User: A histidine on an exposed helix is the landmark of this site on a DNA-binding MarR family transcriptional regulator from Actinopolyspora.

The target sequence is: MTGTANVPDGVETSARRWREQRPDLDVSPLAVTGGLATASRRIEERLRVVLNEHGLNGWEFDVLATLRTNGEPYEMCPGTIGGHLSVSNSTMTNRINRLESSGLVERHFSPQNRRIIIVRLTERGFEVADRAMSSYLAESKNAIGALSSAEVDQLCGLLRKLNAGVPTTAD

The starting minibinder, 65 residues long, is: MFTEFSLLFAALYDRFREQGGDPEIYDEFSNELGNIVNRVHLERGVDAAIRVFEELAEEFLRENR

Folding the sequences together gives this model.
């Protein structure tokens, strides 16, 4: 059984070099900001590989998953999808065109307002989204598998705190 | 997979449905809101986009009781 080798993290190496050049500075925040960036990239790479096994890239999965989790009948207007995913109108139009060409989504006019286009998962799109999501979740669990349940709970709390940006003093 | 806006849109939908809102009315509004928020995000950054989202969402909820 081979021992775990420590491969130097580029962020940790950079932080050490800055500490050597500027010992007056507290570089400890780099461990957190760099560590998060590194973990995020590594997790995204693992998930990309899993999605590719289902014939999907990241943005294809993002659109399908957005529709799938919206609930039956698994449909949403393009602007709403773009809002969910922070994607411009022109980019979203191109993405929907490509997904429709692949048979994963289809367009309908709203019966209530013919000016409104609704995008809906096809039966194939639903099946692909479900299969891919199952694999995605399994790999997500593997990706954090080094953490205990208690450590996962702690990390979720810390990430929530960081993402909220709550100030420590009066605004 | 998700962004801070995904959470904001989901919360808006839930609040609208809790007050008895019609999903088809939501579709029209959320489509316009998505377009506006994306433009504000590109031009003025994420914080401005969140503020615009919240202002328009609160107005929508009030107007549609």
């Amino acid at each position: 059984m081979t021992g775990t080798a420590n491969v130097p993290d580029g962020v940790e190496t950079s932080a050490r070099r800055w500490r050597e050049q500027r010992p007056d500075l507290d570089v400890s925040p780099l461990a957190v900001t760099g560590g998060l960036a590194t973990a995020s990239r590594r997790i995204e790479e693992r998930l990309r590989v899993v999605l590719n096994e289902h014939g999907l890239n990241g943005w294809e999965f993002d659109v399908l998953a957005t529709l799938r989790t919206n609930g039956e009948p698994y449909e949403m207007c393009p602007g709403t999808i773009g809002g969910h995913l922070s994607v411009s109108n022109s980019t979203m139009t191109n993405r929907i065109n490509r997904l429709e060409s692949s048979g994963l989504v289809e367009r309908h006019f709203s019966p209530q307002n013919r000016r409104i286009i609704i995008v809906r998962l096809t039966e194939r799109g639903f099946e692909v989204a479900d299969r891919a999501m199952s694999s995605y979740l399994a790999e997500s669990k593997n990706a954090i598998g080094a953490l205990s349940s208690a450590e996962v709970d702690q990390l979720c709390g810390l990430l929530r705190k960081l993402n909220a940006g709550v100030p420590t003093t009066a605004d | 997979m998700f962004t801070e806006f995904s959470l904001l849109f989901a919360a808006l939908y839930d609040r609208f449905r809790e007050q008895g809102g019609d999903p088809e009315i939501y579709d029209e509004f959320s489509n316009e809101l998505g377009n506006i928020v994306n433009r504000v995000h590109l031009e003025r950054g994420v914080d401005a986009a969140i503020r615009v989202f919240e202002e328009l969402a609160e107005e929508f909820l009030r107007e549609n009781r």

How do they meet?

Model: That histidine is target H84. Binder F9, on helix 1, rests against it and against target T80 and G83. Along binder helix 2, S30, N31, N35 and N38 hydrogen-bond to the target stretch from G79 to N89. All structures and binding outcomes here are predictions, with no experimental measurements behind them.

User: Taking the start as the current lead, how do T3Q and S6K together change affinity?

Model: They probably lower it greatly. Binder T3, in the opening loop, hydrogen-bonds to the backbone of target H84 and leans on L85, while binder S6 grazes H84. The variant has no reliable bound position. Longer side chains may crowd this spot, but neither substitution can be blamed separately.

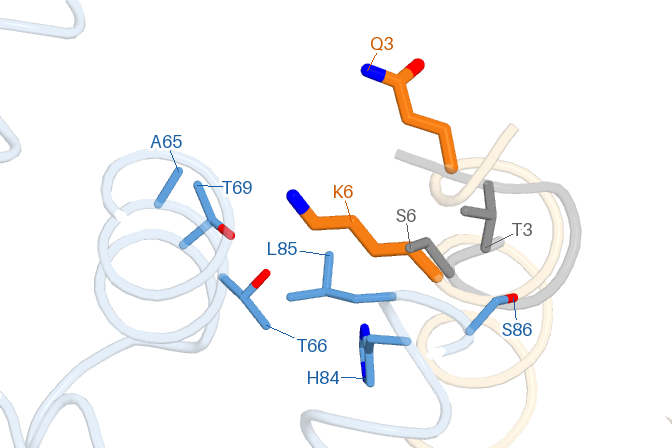
T3Q and S6K overlaid on the earlier pose near target H84, L85 and S86, with old side chains gray, new ones orange and target residues blue. These views use one predicted model apiece and draw its polar contacts as dashes; the text counts only contacts that most of the models share.

User: Is N31V predicted to improve on the current lead?

Model: No, it is a large predicted step backward. Binder N31 lies against target C77, hydrogen-bonds to the backbone of G79, and uses its own backbone to bond with T80. Valine's side chain cannot form the G79 bond, which may be why the variant finds no dependable placement.

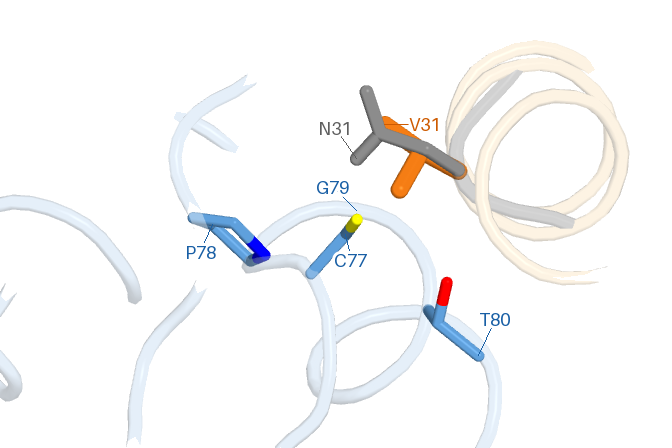
N31V overlaid on the earlier pose beside target C77, G79 and T80.

User: What's the binding verdict on H41R?

Model: Favorable: stronger predicted binding, so this variant becomes the current lead. Binder H41, on helix 2, only brushes target S86. Arginine settles against that loop residue and hydrogen-bonds to its backbone. Its longer, flexible side chain plausibly brings a donor to a carbonyl that histidine cannot reach.

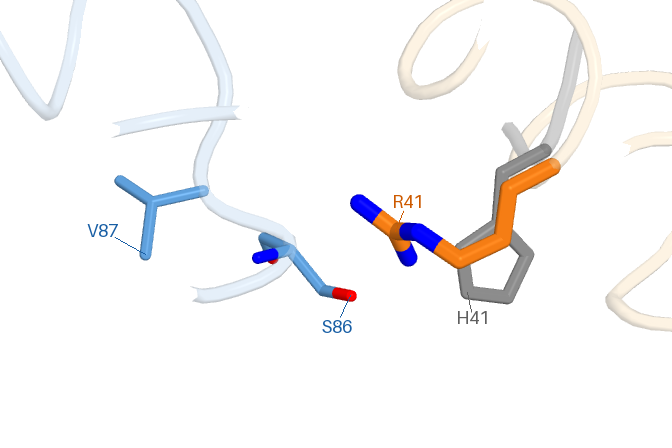
H41R beside target S86 and V87.

User: Would adding E24R and D27S make binding worse or better?

Model: Worse, by prediction. On binder helix 2, E24 hydrogen-bonds to target Q112, whereas arginine keeps contact but loses the bond. Serine removes binder D27's negative charge near target E75, yet only skims C77 and T80. Binder S6 also moves its hydrogen bond from target H84's backbone to its side chain. The lost Q112 bond may matter, but the substitutions cannot be separated, and neither is kept.

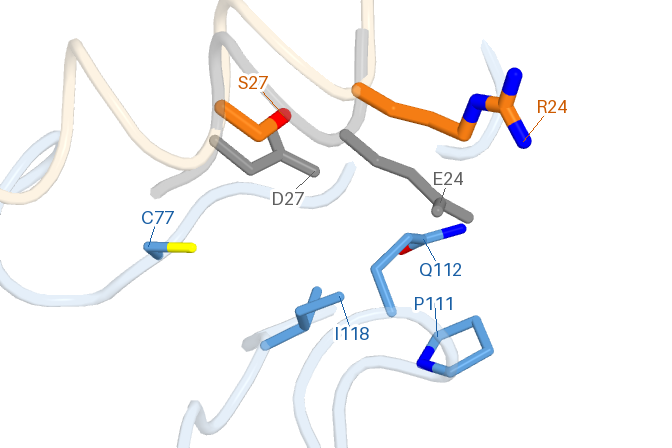
E24R and D27S near target C77, Q112 and I118.

User: What is the net effect of giving the current lead N31L?

Model: A large net loss in computed binding. Leucine is close to asparagine in size, but has no amide to offer the backbone of target G79, and no clear binding mode emerges. This suggests that hydrophobic bulk beside target C77 cannot replace the polar contact.

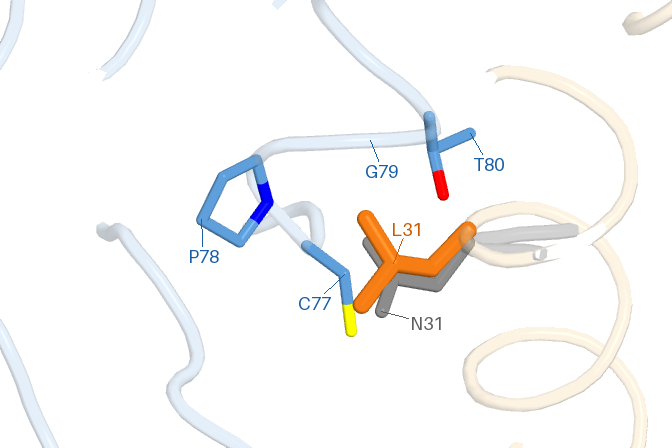
N31L superimposed on the earlier pose near target C77, P78 and G79.

User: How does N31D change affinity?

Model: It probably lowers it sharply. Aspartate keeps asparagine's shape but replaces the amide's hydrogen-bond donor with a charged oxygen. If target G79 presents its backbone carbonyl, aspartate has nothing to donate to it. The variant's placement is uncertain, so this remains an inference.

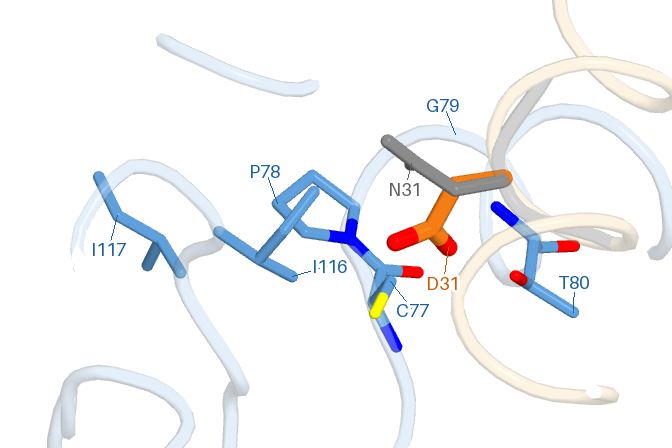
N31D laid onto the earlier pose among target C77, G79, T80 and I116.

User: Is M1E expected to be an improvement?

Model: No, it is predicted to be a major setback. In the current lead, binder M1 sits at the tip of the opening loop, lightly touching target D62 and L85. With glutamate, the binder has no trustworthy placement. Repulsion from D62 is possible, though such faint contacts hardly explain so large a loss.

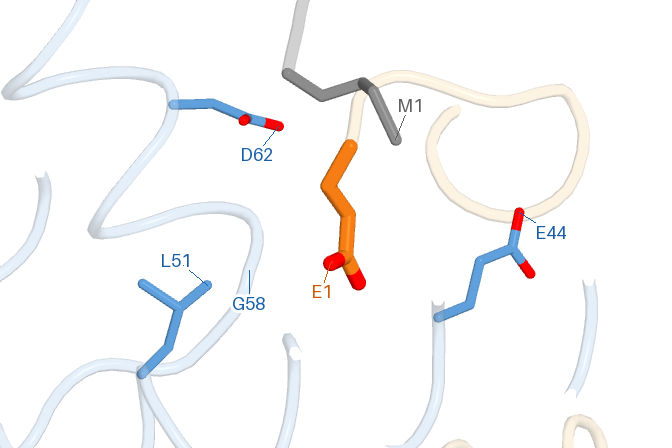
M1E with target E44, L51, G58 and D62.

User: What's the verdict on E24D?

Model: Indifferent: no real change in predicted binding, so the current lead keeps E24. Aspartate preserves both the hydrogen bond and the close contact with target Q112. That loop glutamine appears to accommodate an acidic partner of either length.

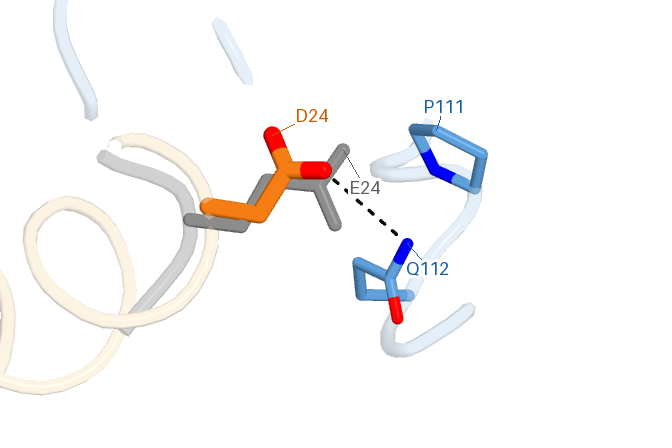
E24D next to target P111 and Q112.

User: Would D27L with N31D make the binder worse or better?

Model: Much worse, according to the prediction. Leucine removes the like charge near target E75, but aspartate gives up the amide that bonds to target G79, and the complex is left poorly defined. N31D alone already does comparable harm, so this says little about leucine at binder position 27.

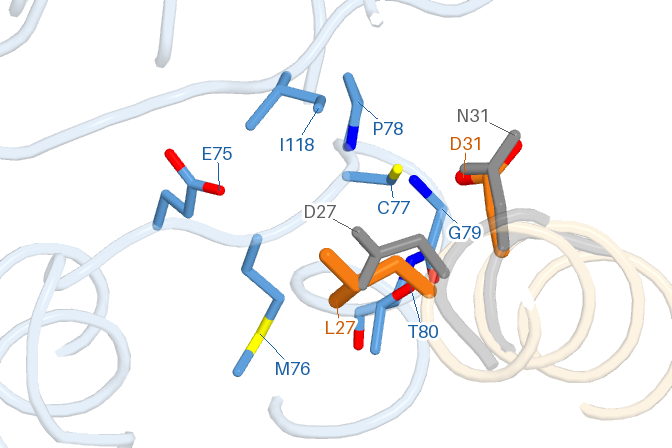
D27L and N31D overlaid on the earlier pose near target E75, C77, G79 and I118.

User: What is the net effect of T3V with E24W?

Model: A heavy net loss in modelled binding. Valine resembles binder T3 in shape but lacks its hydroxyl for bonding to the backbone of target H84. Tryptophan puts a bulky ring where binder E24 bonds to target Q112. No convincing bound arrangement remains, and either substitution or both could be responsible.

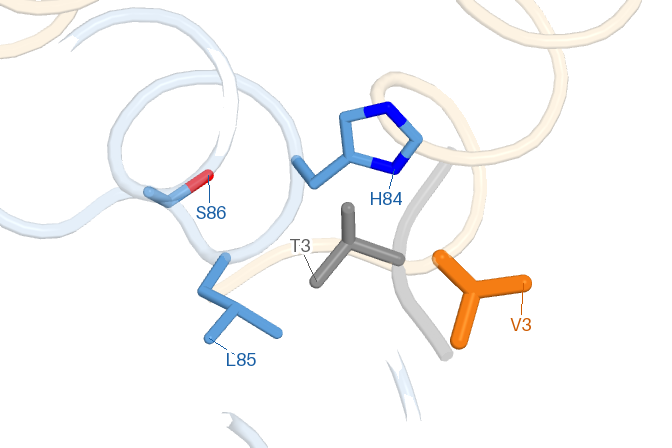
T3V superimposed on the earlier pose beside target H84, L85 and S86.

User: How do D27R and D47E change affinity?

Model: They probably reduce it severely. Arginine at binder position 27 could in principle attract target E75, yet the variant cannot be placed reliably. Binder D47, on helix 3, has no lasting target contact and changes only mildly. That makes arginine the likelier cause, although the pair does not isolate it.

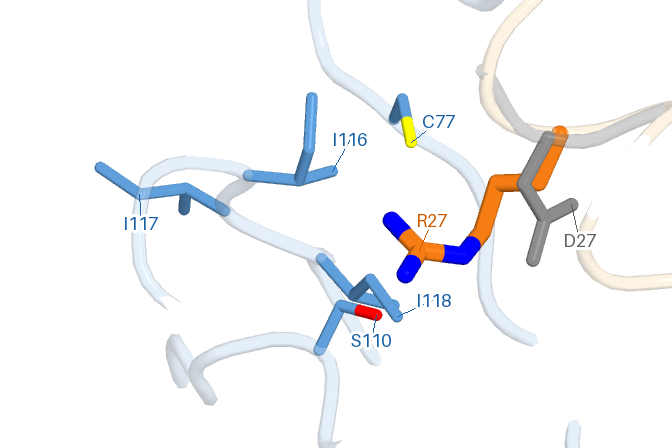
D27R laid onto the earlier pose near target C77, S110, I116 and I118.

User: Is D27F predicted to improve on the current lead?

Model: No, its predicted binding falls far behind. Phenylalanine removes the charge near target E75 and presses against E75, C77 and I118, while binder F2 gains contact with target A65. These added contacts do not explain the loss. The rigid ring may simply fit this patch awkwardly.

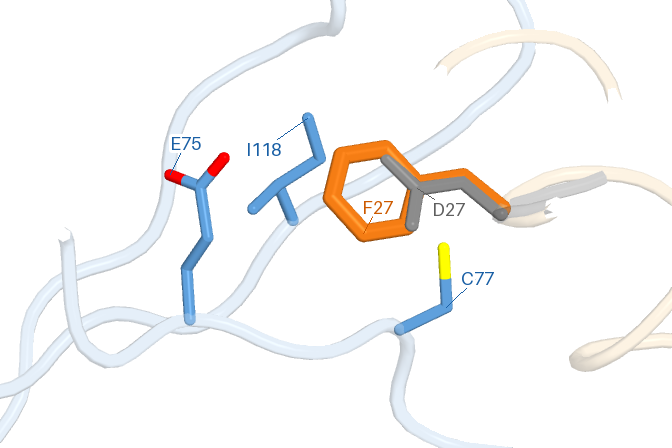
D27F with target E75, C77 and I118.

User: What's the binding verdict on D27L with N31L?

Model: Unfavorable: far weaker predicted binding. Both binder positions become hydrophobic near target C77, at the cost of the amide that bonds to G79, and no settled complex results. Since N31L is similarly damaging alone, the contribution of D27L stays unknown.

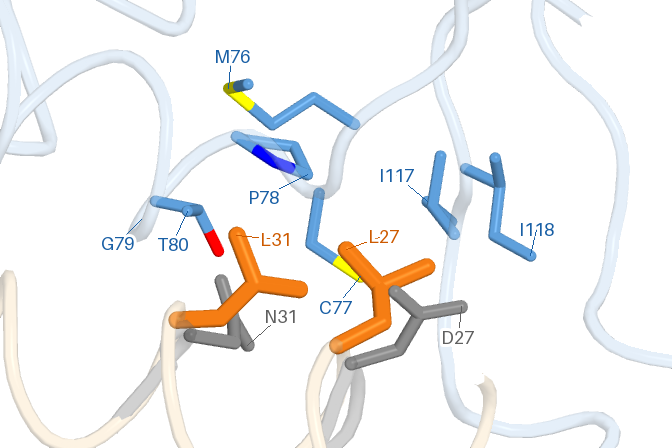
D27L and N31L overlaid on the earlier pose around target C77, G79, T80 and I118.

User: Would N31R make binding worse or better?

Model: Far worse in the prediction. Arginine can donate hydrogen bonds, but it is charged and much longer than asparagine, and the variant has no well-defined position on the target. A donor alone seems insufficient, perhaps because it must also fit close to target G79 and T80.

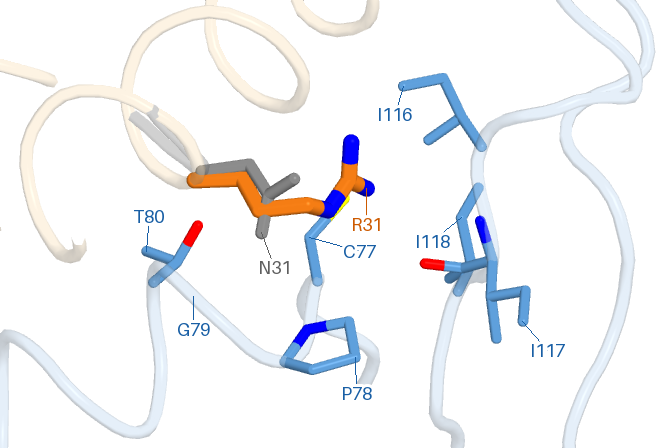
N31R superimposed on the earlier pose near target C77, G79, T80 and I116.

User: What is the net effect of N31F?

Model: A large net loss in expected binding, again without a credible bound arrangement. Phenylalanine adds bulk beside target C77 and cannot supply the bond to G79. Together with valine, leucine, aspartate and arginine, it suggests that binder position 31 needs a compact, neutral donor.

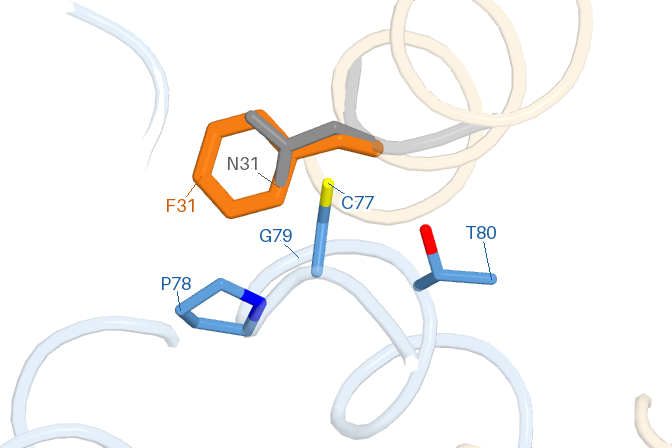
N31F laid onto the earlier pose beside target C77, P78, G79 and T80.

User: How does V46E change affinity?

Model: It probably leaves it about unchanged, and it is not carried forward. Neither valine nor glutamate at this position on binder helix 3 steadily touches the target. Elsewhere, binder S6 nestles against target H84 and bonds to its side chain instead of its backbone, with no evident benefit.

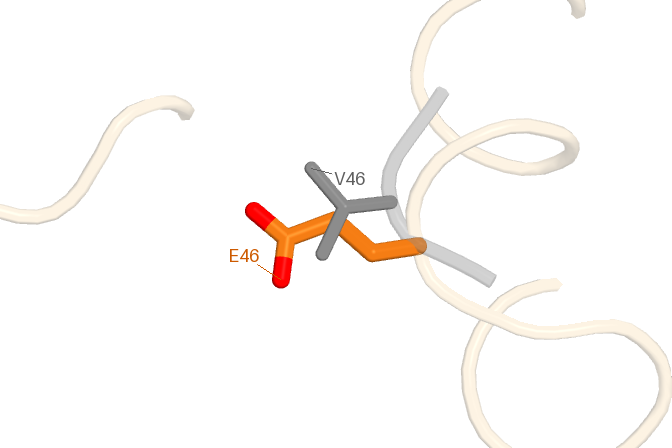
V46E, with no target residue close enough to be drawn.

User: Is A10H with D27M predicted to be an improvement?

Model: Yes, predicted binding improves, and this variant becomes the current lead. On binder helix 1, A10 has no steady contact, whereas histidine reaches target H84. Methionine removes binder D27's charge near target E75 and lies against C77 and I118, perhaps flexing to fit where phenylalanine cannot. Binder S6 shifts as it does with V46E, so that shift is unlikely to explain the gain. Neither substitution can take the credit alone.

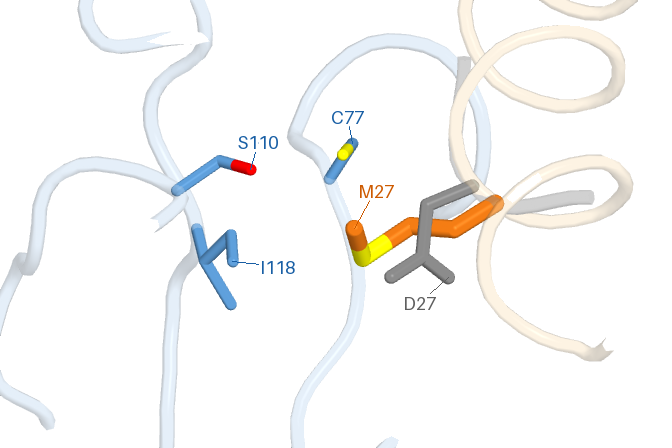
D27M near target C77, S110 and I118.

User: Which design is best overall?

Model: The one carrying A10H, D27M and H41R. It is predicted to bind far better than the start, with a confidently modelled interface.

Its sequence is: MFTEFSLLFHALYDRFREQGGDPEIYMEFSNELGNIVNRVRLERGVDAAIRVFEELAEEFLRENR

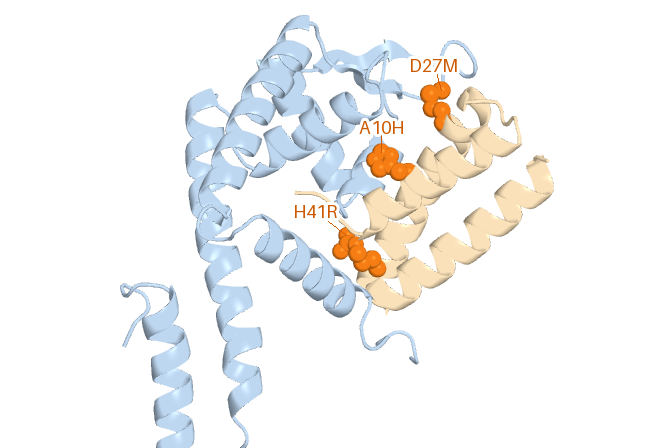
The whole final complex, with the target pale blue, the binder pale orange and the side chains that differ from the start as orange spheres.

User: What does this target want from a binder?

Model: The predictions favor a helix that hydrogen-bonds to exposed target backbone: binder N31 to G79, N38 to G82 and V87, and R41 to S86, with binder S30 bonding to target T80 alongside. Asparagine at binder position 31 far outperforms every replacement tried, and arginine beats histidine at 41.

Around target H84, the favored design gathers binder T3, S6, F9 and H10, combining small hydroxyl side chains with rings. The roles of binder F9, S30 and N38 rest on modelled contacts alone, since no variant changes them. Methionine at binder position 27, favored together with H10, covers target C77 and I118. Either acidic residue serves at binder position 24 beside target Q112, although the final design keeps that contact without the hydrogen bond.

On the binder, the predictions argue against replacing N31, putting glutamate at position 1 or putting phenylalanine at 27. More tentatively, because the evidence comes from paired substitutions, they also disfavor replacing T3, lysine at 6, arginine or tryptophan at 24, and arginine at 27.